User: How does an antibody grip a site where greasy side chains lie among acids and bases that would rather stay in water? The target is an archaeal BFN domain-containing protein.

Target: MPDELPDTDEEYVLAKISYVGFADPRGQEGIVKLKTFEGKEFPMRAFSGEVARHILRFRDGDKNTIPTIYNLVEEIAVIQDLLLMEVRVYQSGSVLRANLYFKSRKENLVLRNYRASDSIALAAYYDVPIKVRKKLFEEAIQQ

Starting antibody Fv: VH: QVQLVQSGAEVKKPGSSVKVSCKVSGGSFSLSLINWVRQAPGQGLEWMGRILPLDGSTNYAQKFQGRVTITADESTSTAYMELSSLRSEDTAVYYCARFLRPRNVPIWGQGTMVTVSS VL: DIQMTQSPSSLSASVGDRVTITCQASQDIRGRLNWYQHKPGKAPNLLISDRNRLQTGVPSRFSGSGSGTHFTFTISSLQPEDIATYYCQHNPRNISMTFGQGTKLEIK

The predicted pose of the binder on its target:
């Protein structure tokens, strides 16, 4: 069954980043583990070590040393009176995607189908909730 | 450059209310988390509550729940803190502080002295 | 529901002394603890963010360390202008500002 619009809150569970690291000594591939309050873990691999490095920086509070694309997203959002509220991670086919939930003055905005790794990094930058679709814990997918 | 300018000192009687203003110049008012913090003589810094002007959402410290109301006026870029049923122990300097969520370095107002005396 | 407990509540030291103040959080907050200096008649002044990041213009004699639930603030060589009350502070989910009870620092 394809995920046409996985946007109901009841299909998602809150998760925290429980681990960030690298799959190799040179730091070329990142690893992120997401953990629910109940202790279920979902590992995510096969993404750039650069993104993992950004997640580490942001969790340590380093958001202003050198402006990056994450800072640019914030600047544009501020100009448009948009505030990131949460990120929701789901599976689309064999890949992990994410939707970005922004609050605005008139209506909420959902930006859809971004890479999960980049979206988790953005969530770490904003320090906002990451939710994971419950189906991901039924079958682990990592390619 | 962001600046926060608060209203002037006030002297109030017990049982009355006070409303302190905080005007934000520069930056986005709508996305600013506006916090209110006070310090009574001989006491520590005490958080009272906050507002997000974008949607008007508020959170209040349990100690002040029911007595404090925080509001925002987007047209004047001004936040307000109203404290009702004043007591002598509400004599304090009241500060507003503003920050944007991803960057948790606040900018403070100059403070407003409120004296509650008979 | 996070509480911040500072120790000591007051401290006297001489110019040139090493000063240490501790802060304990009721829950694991990783490294998300700030240190403020507050002088009478002035707004609170952020010295250190996120455990150990000195703010611009803050002298290098100030430092912070720790993680999880136990944090330390240090002045390596006390100066006369450092007389103030110092607070640890945490922003739970950026919704609120939680302060410790403060440490009043005086010169002997």
């Amino acid at each position: 069954m394809p995920d046409e619009l996985p946007d109901t809150d009841e299909e998602y569970v809150l998760a925290k980043i429980s681990y960030v690291g690298f799959a190799d000594p040179r730091g070329q591939e990142g690893i992120v583990k997401l953990k629910t309050f109940e202790g279920k873990e979902f590992p995510m691999r096969a993404f750039s070590g650069e993104v993992a490095r950004h997640i580490l920086r942001f969790r340590d509070g380093d958001k202003n040393t050198i402006p990056t694309i994450y800072n640019l997203v914030e600047e544009i959002a501020v100009i448009q009176d948009l505030l990131l509220m949460e990120v929701r991670v789901y599976q689309s086919g064999s890949v992990l995607r994410a939707n970005l939930y922004f609050k605005s003055r008139k209506e909420n905005l959902v930006l859809r189908n971004y890479r999960a790794s980049d979206s988790i990094a953005l969530a770490a930058y904003y320090d906002v909730p990451i939710k994971v679709r419950k189906k991901l814990f039924e079958e682990a997918i990592q390619q | 450059q962001v600046q926060l300018v608060q209203s002037g000192a006030e002297v109030k009687k017990p049982g009355s209310s006070v409303k302190v203003s905080c005007k934000v110049s520069g930056g986005s008012f709508s996305l600013s988390l506006i916090n209110w913090v006070r310090q009574a003589p001989g006491q520590g810094l005490e958080w009272m509550g906050r507002i997000l002007p974008l949607d008007g959402s508020t959170n209040y410290a349990q100690k002040f729940q029911g007595r404090v109301t925080i509001t925002a006026d987007e047209s004047t870029s001004t936040a307000y803190m109203e404290l009702s049923s004043l007591r002598s122990e509400d004599t304090a300097v009241y500060y507003c502080a503003r920050f944007l969520r991803p960057r948790n370095v606040p900018i403070w107002g100059q403070g407003t002295m409120v004296t509650v005396s008979s | 529901d996070i509480q911040m407990t500072q120790s000591p509540s007051s401290l006297s030291a001489s110019v040139g002394d090493r000063v240490t103040i501790t802060c304990q959080a009721s829950q694991d907050i990783r490294g998300r603890l700030n240190w403020y200096q507050h002088k009478p008649g002035k707004a609170p002044n952020l010295l250190i963010s996120d455990r150990n990041r000195l703010q611009t213009g803050v002298p290098s004699r100030f430092s912070g360390s720790g993680s999880g639930t136990h944090f330390t603030f240090t002045i390596s060589s006390l100066q006369p202008e450092d007389i103030a009350t110092y607070y640890c502070q945490h922003n739970p989910r950026n919704i609120s500002m939680t302060f410790g009870q403060g440490t009043k620092l005086e010169i002997k």

Reply: It has to cover nonpolar groups such as the target's V78 and L83 while leaving nearby charges either solvated or paired. Numbering runs sequentially along each chain, and antibody residues are marked heavy or light. All structures and binding effects here are computed estimates, untested by experiment.

User: The first trial is heavy S30→V. What happens?

Reply: It is expected to enhance affinity and becomes the baseline. In CDR-H1, serine hydrogen-bonds to target R105, whereas valine rests against both D81 and R105. Charged residues have nonpolar stems, and covering these may be worth more than an exposed hydrogen bond.

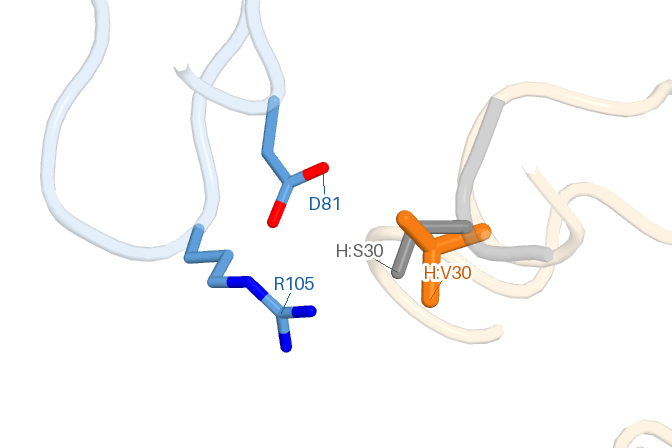
Heavy S30→V beside target D81 and R105, with the old side chain gray, the new one orange and target residues blue. Only one of the repeated predictions is pictured each time, with dashes for its possible hydrogen bonds; the text follows the consensus of the predictions, so the two can differ.

User: What about heavy S28→D with heavy V30→L?

Reply: The predicted effect is strongly negative, so the baseline stays. Heavy S28 had been grazing target V78 and D81, and the variant has no reliable pose. Aspartate might repel D81, or leucine might overfill valine's space, but the two cannot be separated.

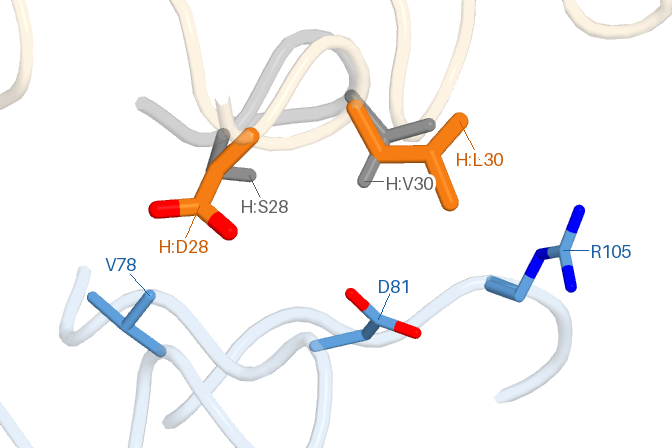
Heavy S28→D and V30→L near target V78, D81 and R105.

User: And heavy L54→I, light G31→S and light N94→Y together?

Reply: They are predicted to strengthen binding, and all three carry forward. In CDR-H2, isoleucine keeps leucine's contacts with target K103 and S104 but lets go of R105. Neither old light residue had a steady partner. Now the serine hydrogen-bonds to the target's R59 backbone and the tyrosine brushes D127 and V128. Heavy S28 also regains its starting hydrogen bond to D81. Broader coverage may explain the gain, though no single mutation can claim it.

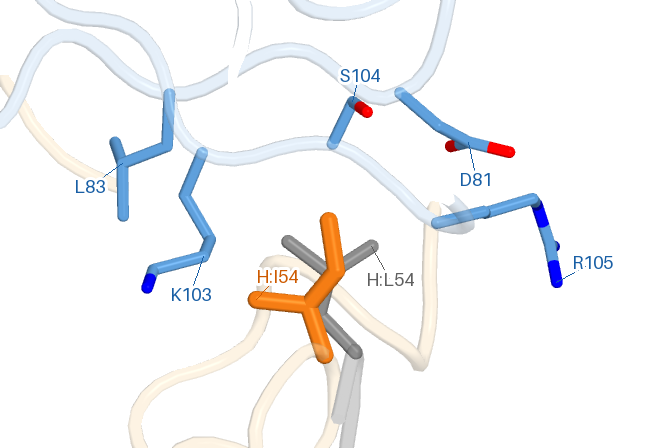
Heavy L54→I with target K103, S104 and R105.

User: Does heavy D55→Q change anything?

Reply: Predicted affinity is essentially unchanged, and aspartate stays. It lies against target K103, while glutamine only skims K103 and M85. A negative charge seems dispensable at this CDR-H2 position, despite the neighboring lysine.

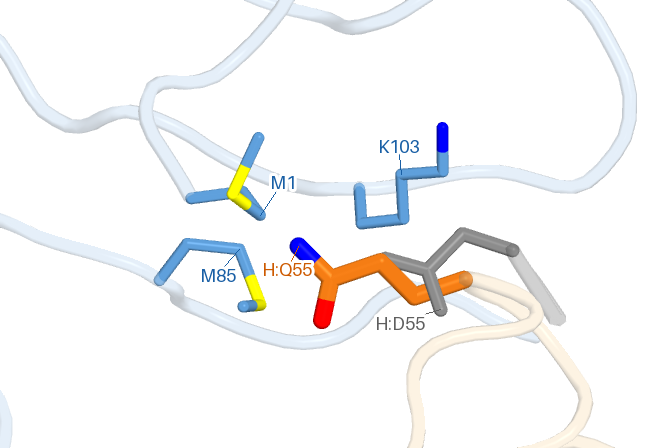
Heavy D55→Q near target M85 and K103.

User: How do heavy R101→P and light R53→K fare?

Reply: The predicted effect is positive, making this the baseline. In CDR-L2, arginine touched target G61 and formed a salt bridge with D62. Lysine still touches D62 but binds D60 through both a salt bridge and a backbone hydrogen bond. In CDR-H3, proline retains faint contact with L83 and loses that with Y126. Nearby, heavy R103 gives up a salt bridge to target E75, gains hydrogen bonds to N64 and Y125, and settles against target E74. Proline may stiffen the loop usefully, but either mutation could be responsible.

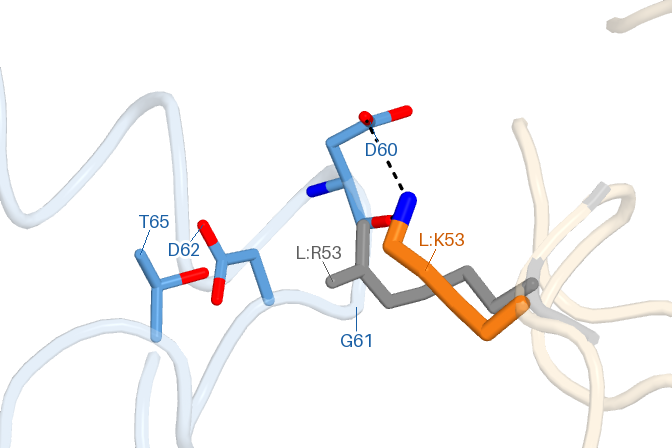
Light R53→K among target D60, G61, D62 and T65.

User: What if heavy V30→S restores the original residue?

Reply: That is expected to reduce affinity sharply, so valine remains. The hydrogen bond to target R105 returns, but valine's snug contacts with D81 and R105 vanish, as does the bond from heavy S28 to D81. Both directions of this swap favor the small nonpolar side chain.

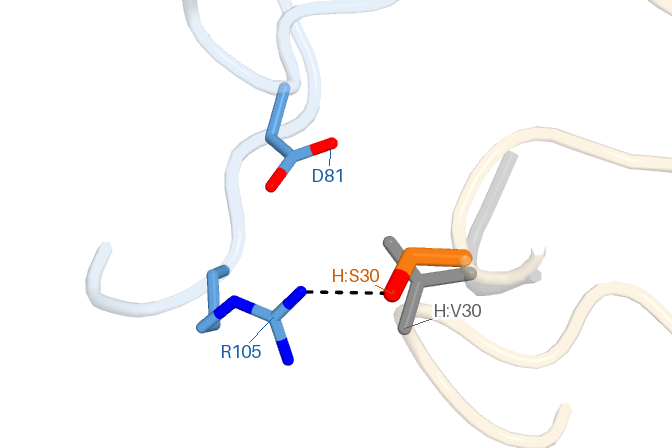
Heavy V30→S beside target D81 and R105.

User: What does light P92→E do?

Reply: It is predicted to strengthen binding and joins the baseline. Neither residue makes steady contact with the target, so the benefit looks indirect. Light Y94 now lies against target L83 and hydrogen-bonds to the L84 backbone, while light R30 gains a salt bridge to D127. Removing proline may let CDR-L3 settle differently.

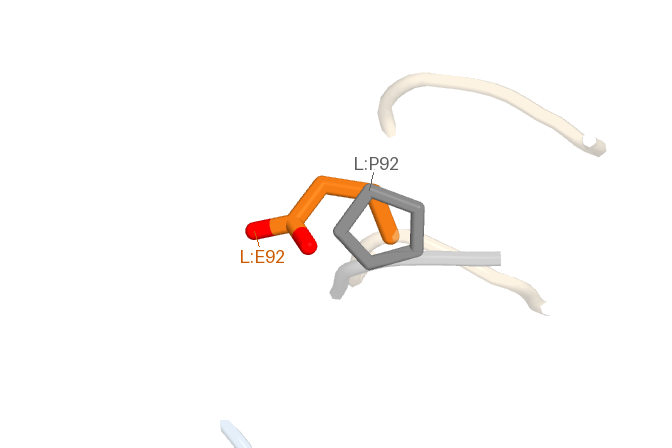
Light P92→E, with no target residue close enough to draw.

User: And heavy L100→R?

Reply: No appreciable change in affinity is predicted, and leucine stays. Both side chains cover target V78 from CDR-H3, and arginine adds a salt bridge to target E74. The cost of taking those charges out of water may cancel their attraction.

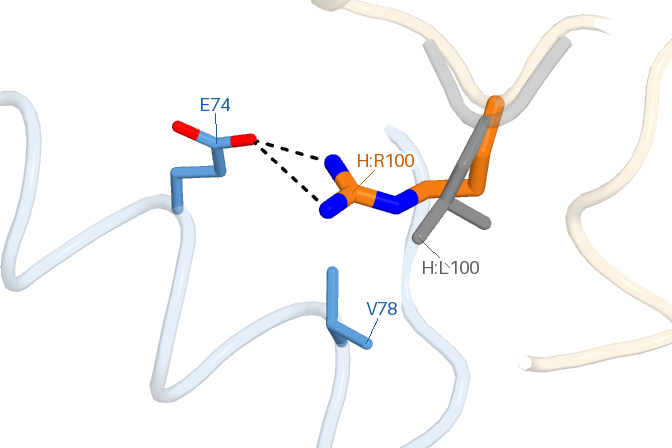
Heavy L100→R with target E74 and V78.

User: What comes of heavy L52→R with heavy P102→L?

Reply: The pair is predicted to weaken binding greatly and is dropped. In the baseline, heavy L52 covers target L83, while heavy P102 nestles against target E74, Y125 and Y126 and makes a backbone hydrogen bond to K63. The variant's placement is too uncertain to read contacts. A charge beside L83 or a reshaped CDR-H3 could each be costly.

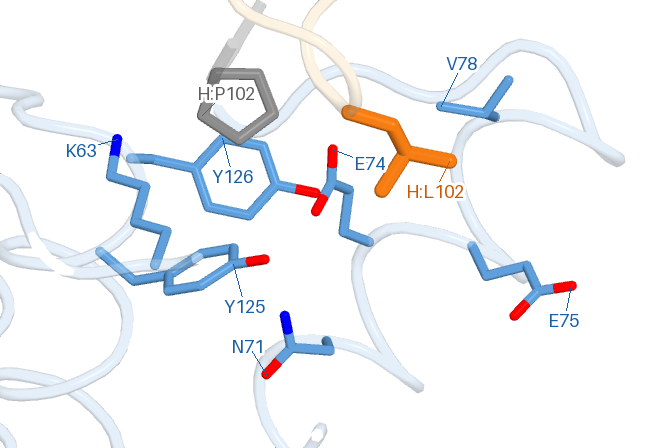
Heavy P102→L, overlaid on the baseline's pose, with target K63, E74, Y125 and Y126.

User: How about heavy V30→G and heavy R103→I?

Reply: A large drop in affinity is expected, so neither is kept. Glycine loses valine's hold on target D81 and R105. Isoleucine cannot reproduce arginine's salt bridge to target E74 or its hydrogen bonds to N64 and Y125. Two anchors disappear together, leaving their shares of the loss unknown.

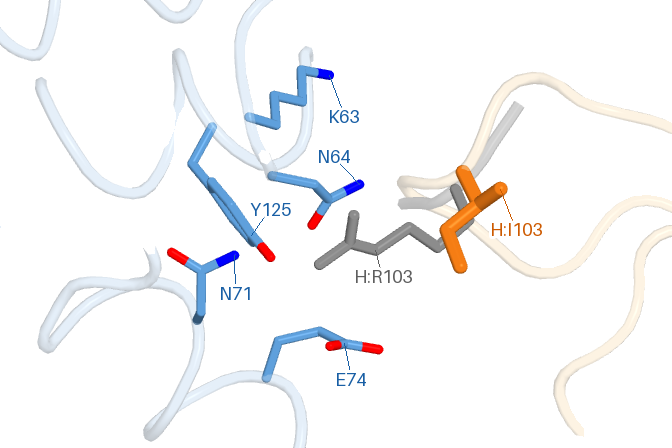
Heavy R103→I near target N64, E74 and Y125.

User: What is the result of heavy L52→E with light S31→G?

Reply: Their predicted effect is strongly negative, and the baseline holds. Glutamate forms a salt bridge with target K103 but abandons L83. Glycine loses serine's bond to the R59 backbone and its contact with D60. Heavy L100 also leaves V78. One new ion pair apparently cannot repay these losses.

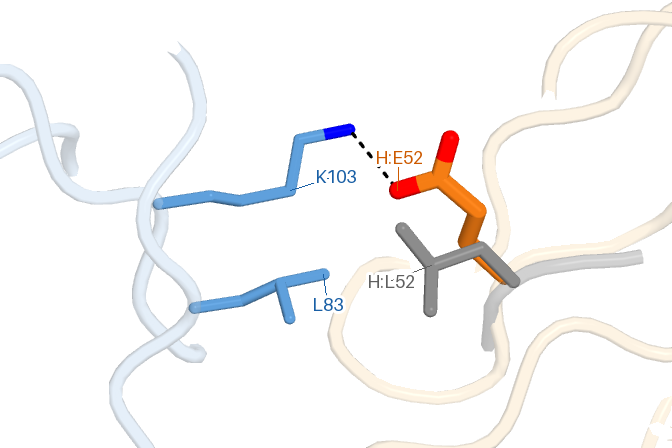
Heavy L52→E with target L83 and K103.

User: And light S31→Q?

Reply: Binding is predicted to stay about level, so serine is retained. Glutamine preserves the backbone hydrogen bond to target R59 and the D60 contact, and also leans on R59. This CDR-L1 position seems to accept either polar side chain.

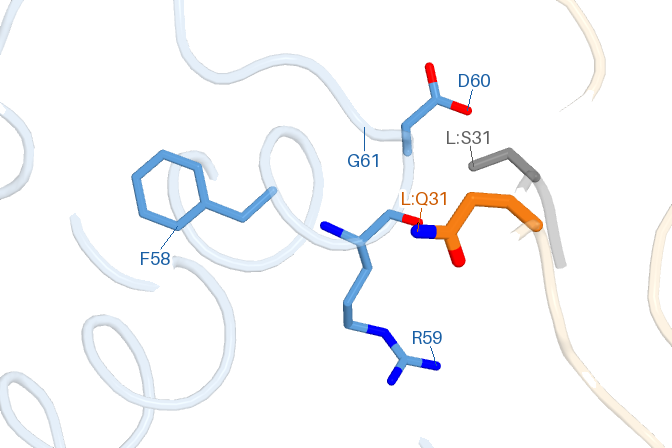
Light S31→Q beside target R59, D60 and G61.

User: What about heavy S28→T?

Reply: The predicted effect is neutral, and the baseline is unchanged. Threonine only grazes target V78 and D81, losing serine's hydrogen bond to D81. That bond alone therefore appears to contribute little.

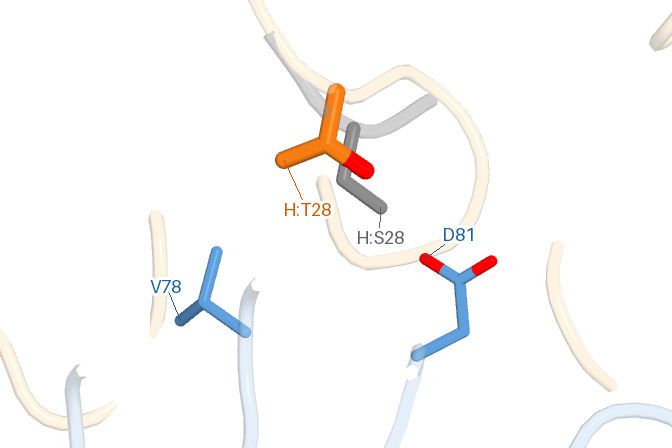
Heavy S28→T near target V78 and D81.

User: How do heavy I54→A and light R30→Y perform?

Reply: They are expected to reduce affinity substantially and are set aside. Alanine reaches only target K103, where isoleucine by now also covers S104 and R105. Tyrosine removes the like-charge encounter with R59 and hydrogen-bonds to R59 and the I17 backbone, but forfeits arginine's salt bridge to D127. Heavy V30 and L31 also slip off D81 and V78, respectively. Lost coverage, lost charge pairing or both may be to blame.

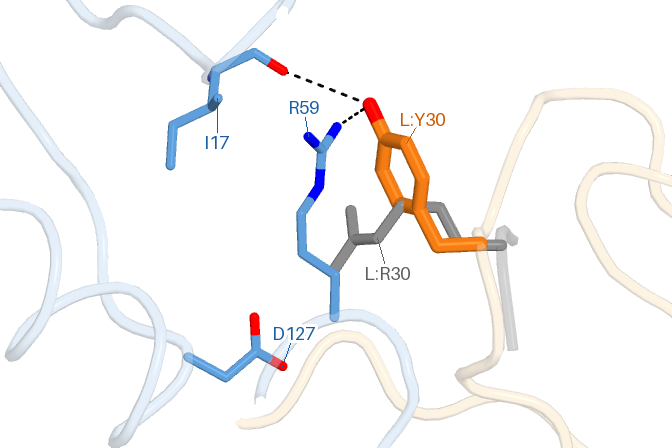
Light R30→Y with target I17, R59 and D127.

User: And heavy L52→F with heavy D55→S?

Reply: Much weaker binding is predicted, so the baseline stands. Leucine covered target L83 and aspartate paired with K103, but the variant cannot be placed dependably. The earlier tolerance of glutamine at heavy 55 casts suspicion on the bulky ring, although serine is never tried alone.

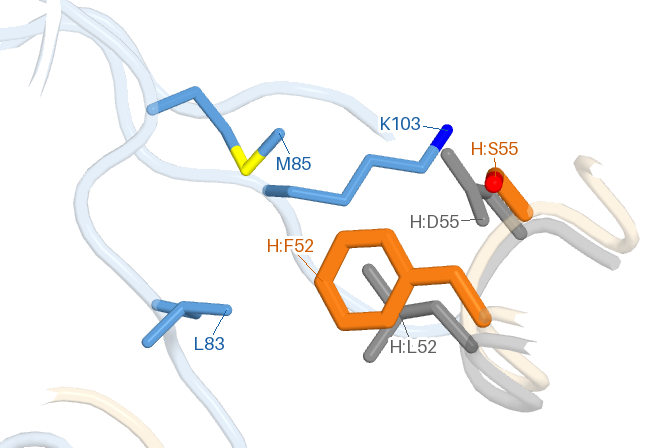
Heavy L52→F and D55→S near target L83, M85 and K103.

User: What happens with heavy V30→F, heavy L31→Y and light R30→G?

Reply: The predicted effect is markedly negative, and none carries forward. Phenylalanine keeps target R105 and tyrosine keeps V78, L82 and L83, but both lose D81. Glycine gives up the D127 salt bridge and scarcely reaches R59. The rings may fit CDR-H1 poorly, though the simultaneous light-chain loss prevents a firm attribution.

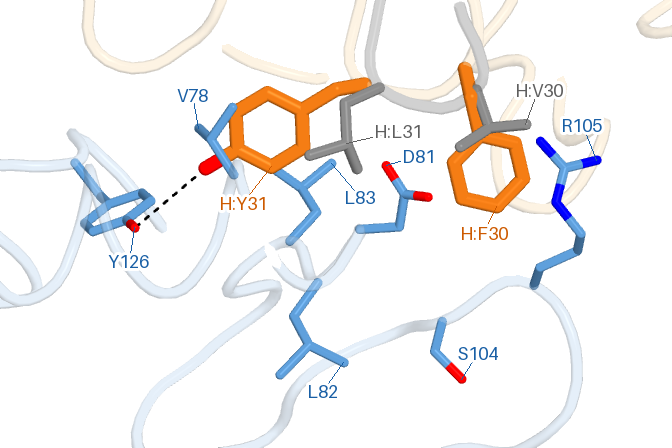
Heavy V30→F and L31→Y with target V78, D81, L82, L83 and R105.

User: Which design is best overall?

Reply: The baseline reached with light P92→E. It also carries heavy S30→V, L54→I and R101→P, and light G31→S, R53→K and N94→Y. It is predicted to bind far more strongly than the start, with a confidently modeled interface.

Final design: VH: QVQLVQSGAEVKKPGSSVKVSCKVSGGSFVLSLINWVRQAPGQGLEWMGRILPIDGSTNYAQKFQGRVTITADESTSTAYMELSSLRSEDTAVYYCARFLPPRNVPIWGQGTMVTVSS VL: DIQMTQSPSSLSASVGDRVTITCQASQDIRSRLNWYQHKPGKAPNLLISDRNKLQTGVPSRFSGSGSGTHFTFTISSLQPEDIATYYCQHNERYISMTFGQGTKLEIK

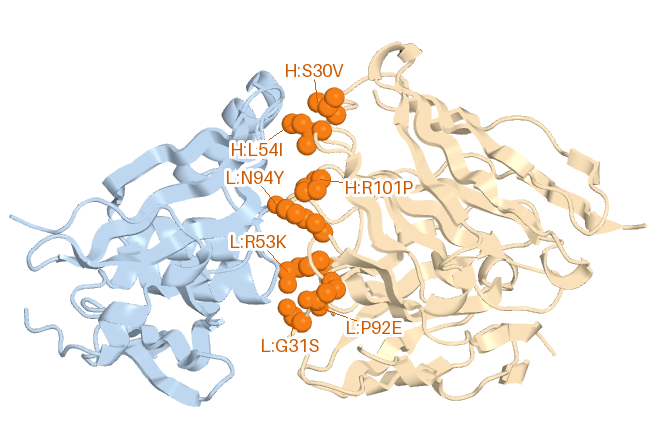
The whole final complex, with the target pale blue, the antibody pale orange and side chains differing from the start as orange spheres.

User: So what does this target want from a binder?

Reply: The predictions favor modestly sized aliphatic side chains over target V78, D81 to L83 and K103 to R105. Valine at heavy 30 has the clearest support, alongside leucines at heavy 31 and 52 and isoleucine at heavy 54. In CDR-H3, the favored design sets heavy P102 against the target's tyrosines and heavy R103 against target E74, N64 and Y125.

On the light chain, it places positive charges at 30, 32, 51 and 53 opposite target D127 and D60, a polar residue at 31 by the R59 backbone, and tyrosine at 94 over L83, M85 and V128, apparently helped by glutamate replacing proline at 92. Heavy 28, 55 and 100 each tolerate a substitution without predicted gain.

The predictions argue against serine at heavy 30. With less certainty, since these mutations come in combinations, they disfavor rings in CDR-H1, charge or extra bulk at heavy 52, trimming heavy 54, and removing the arginines at heavy 103 and light 30. An added salt bridge alone is no assurance of better predicted binding.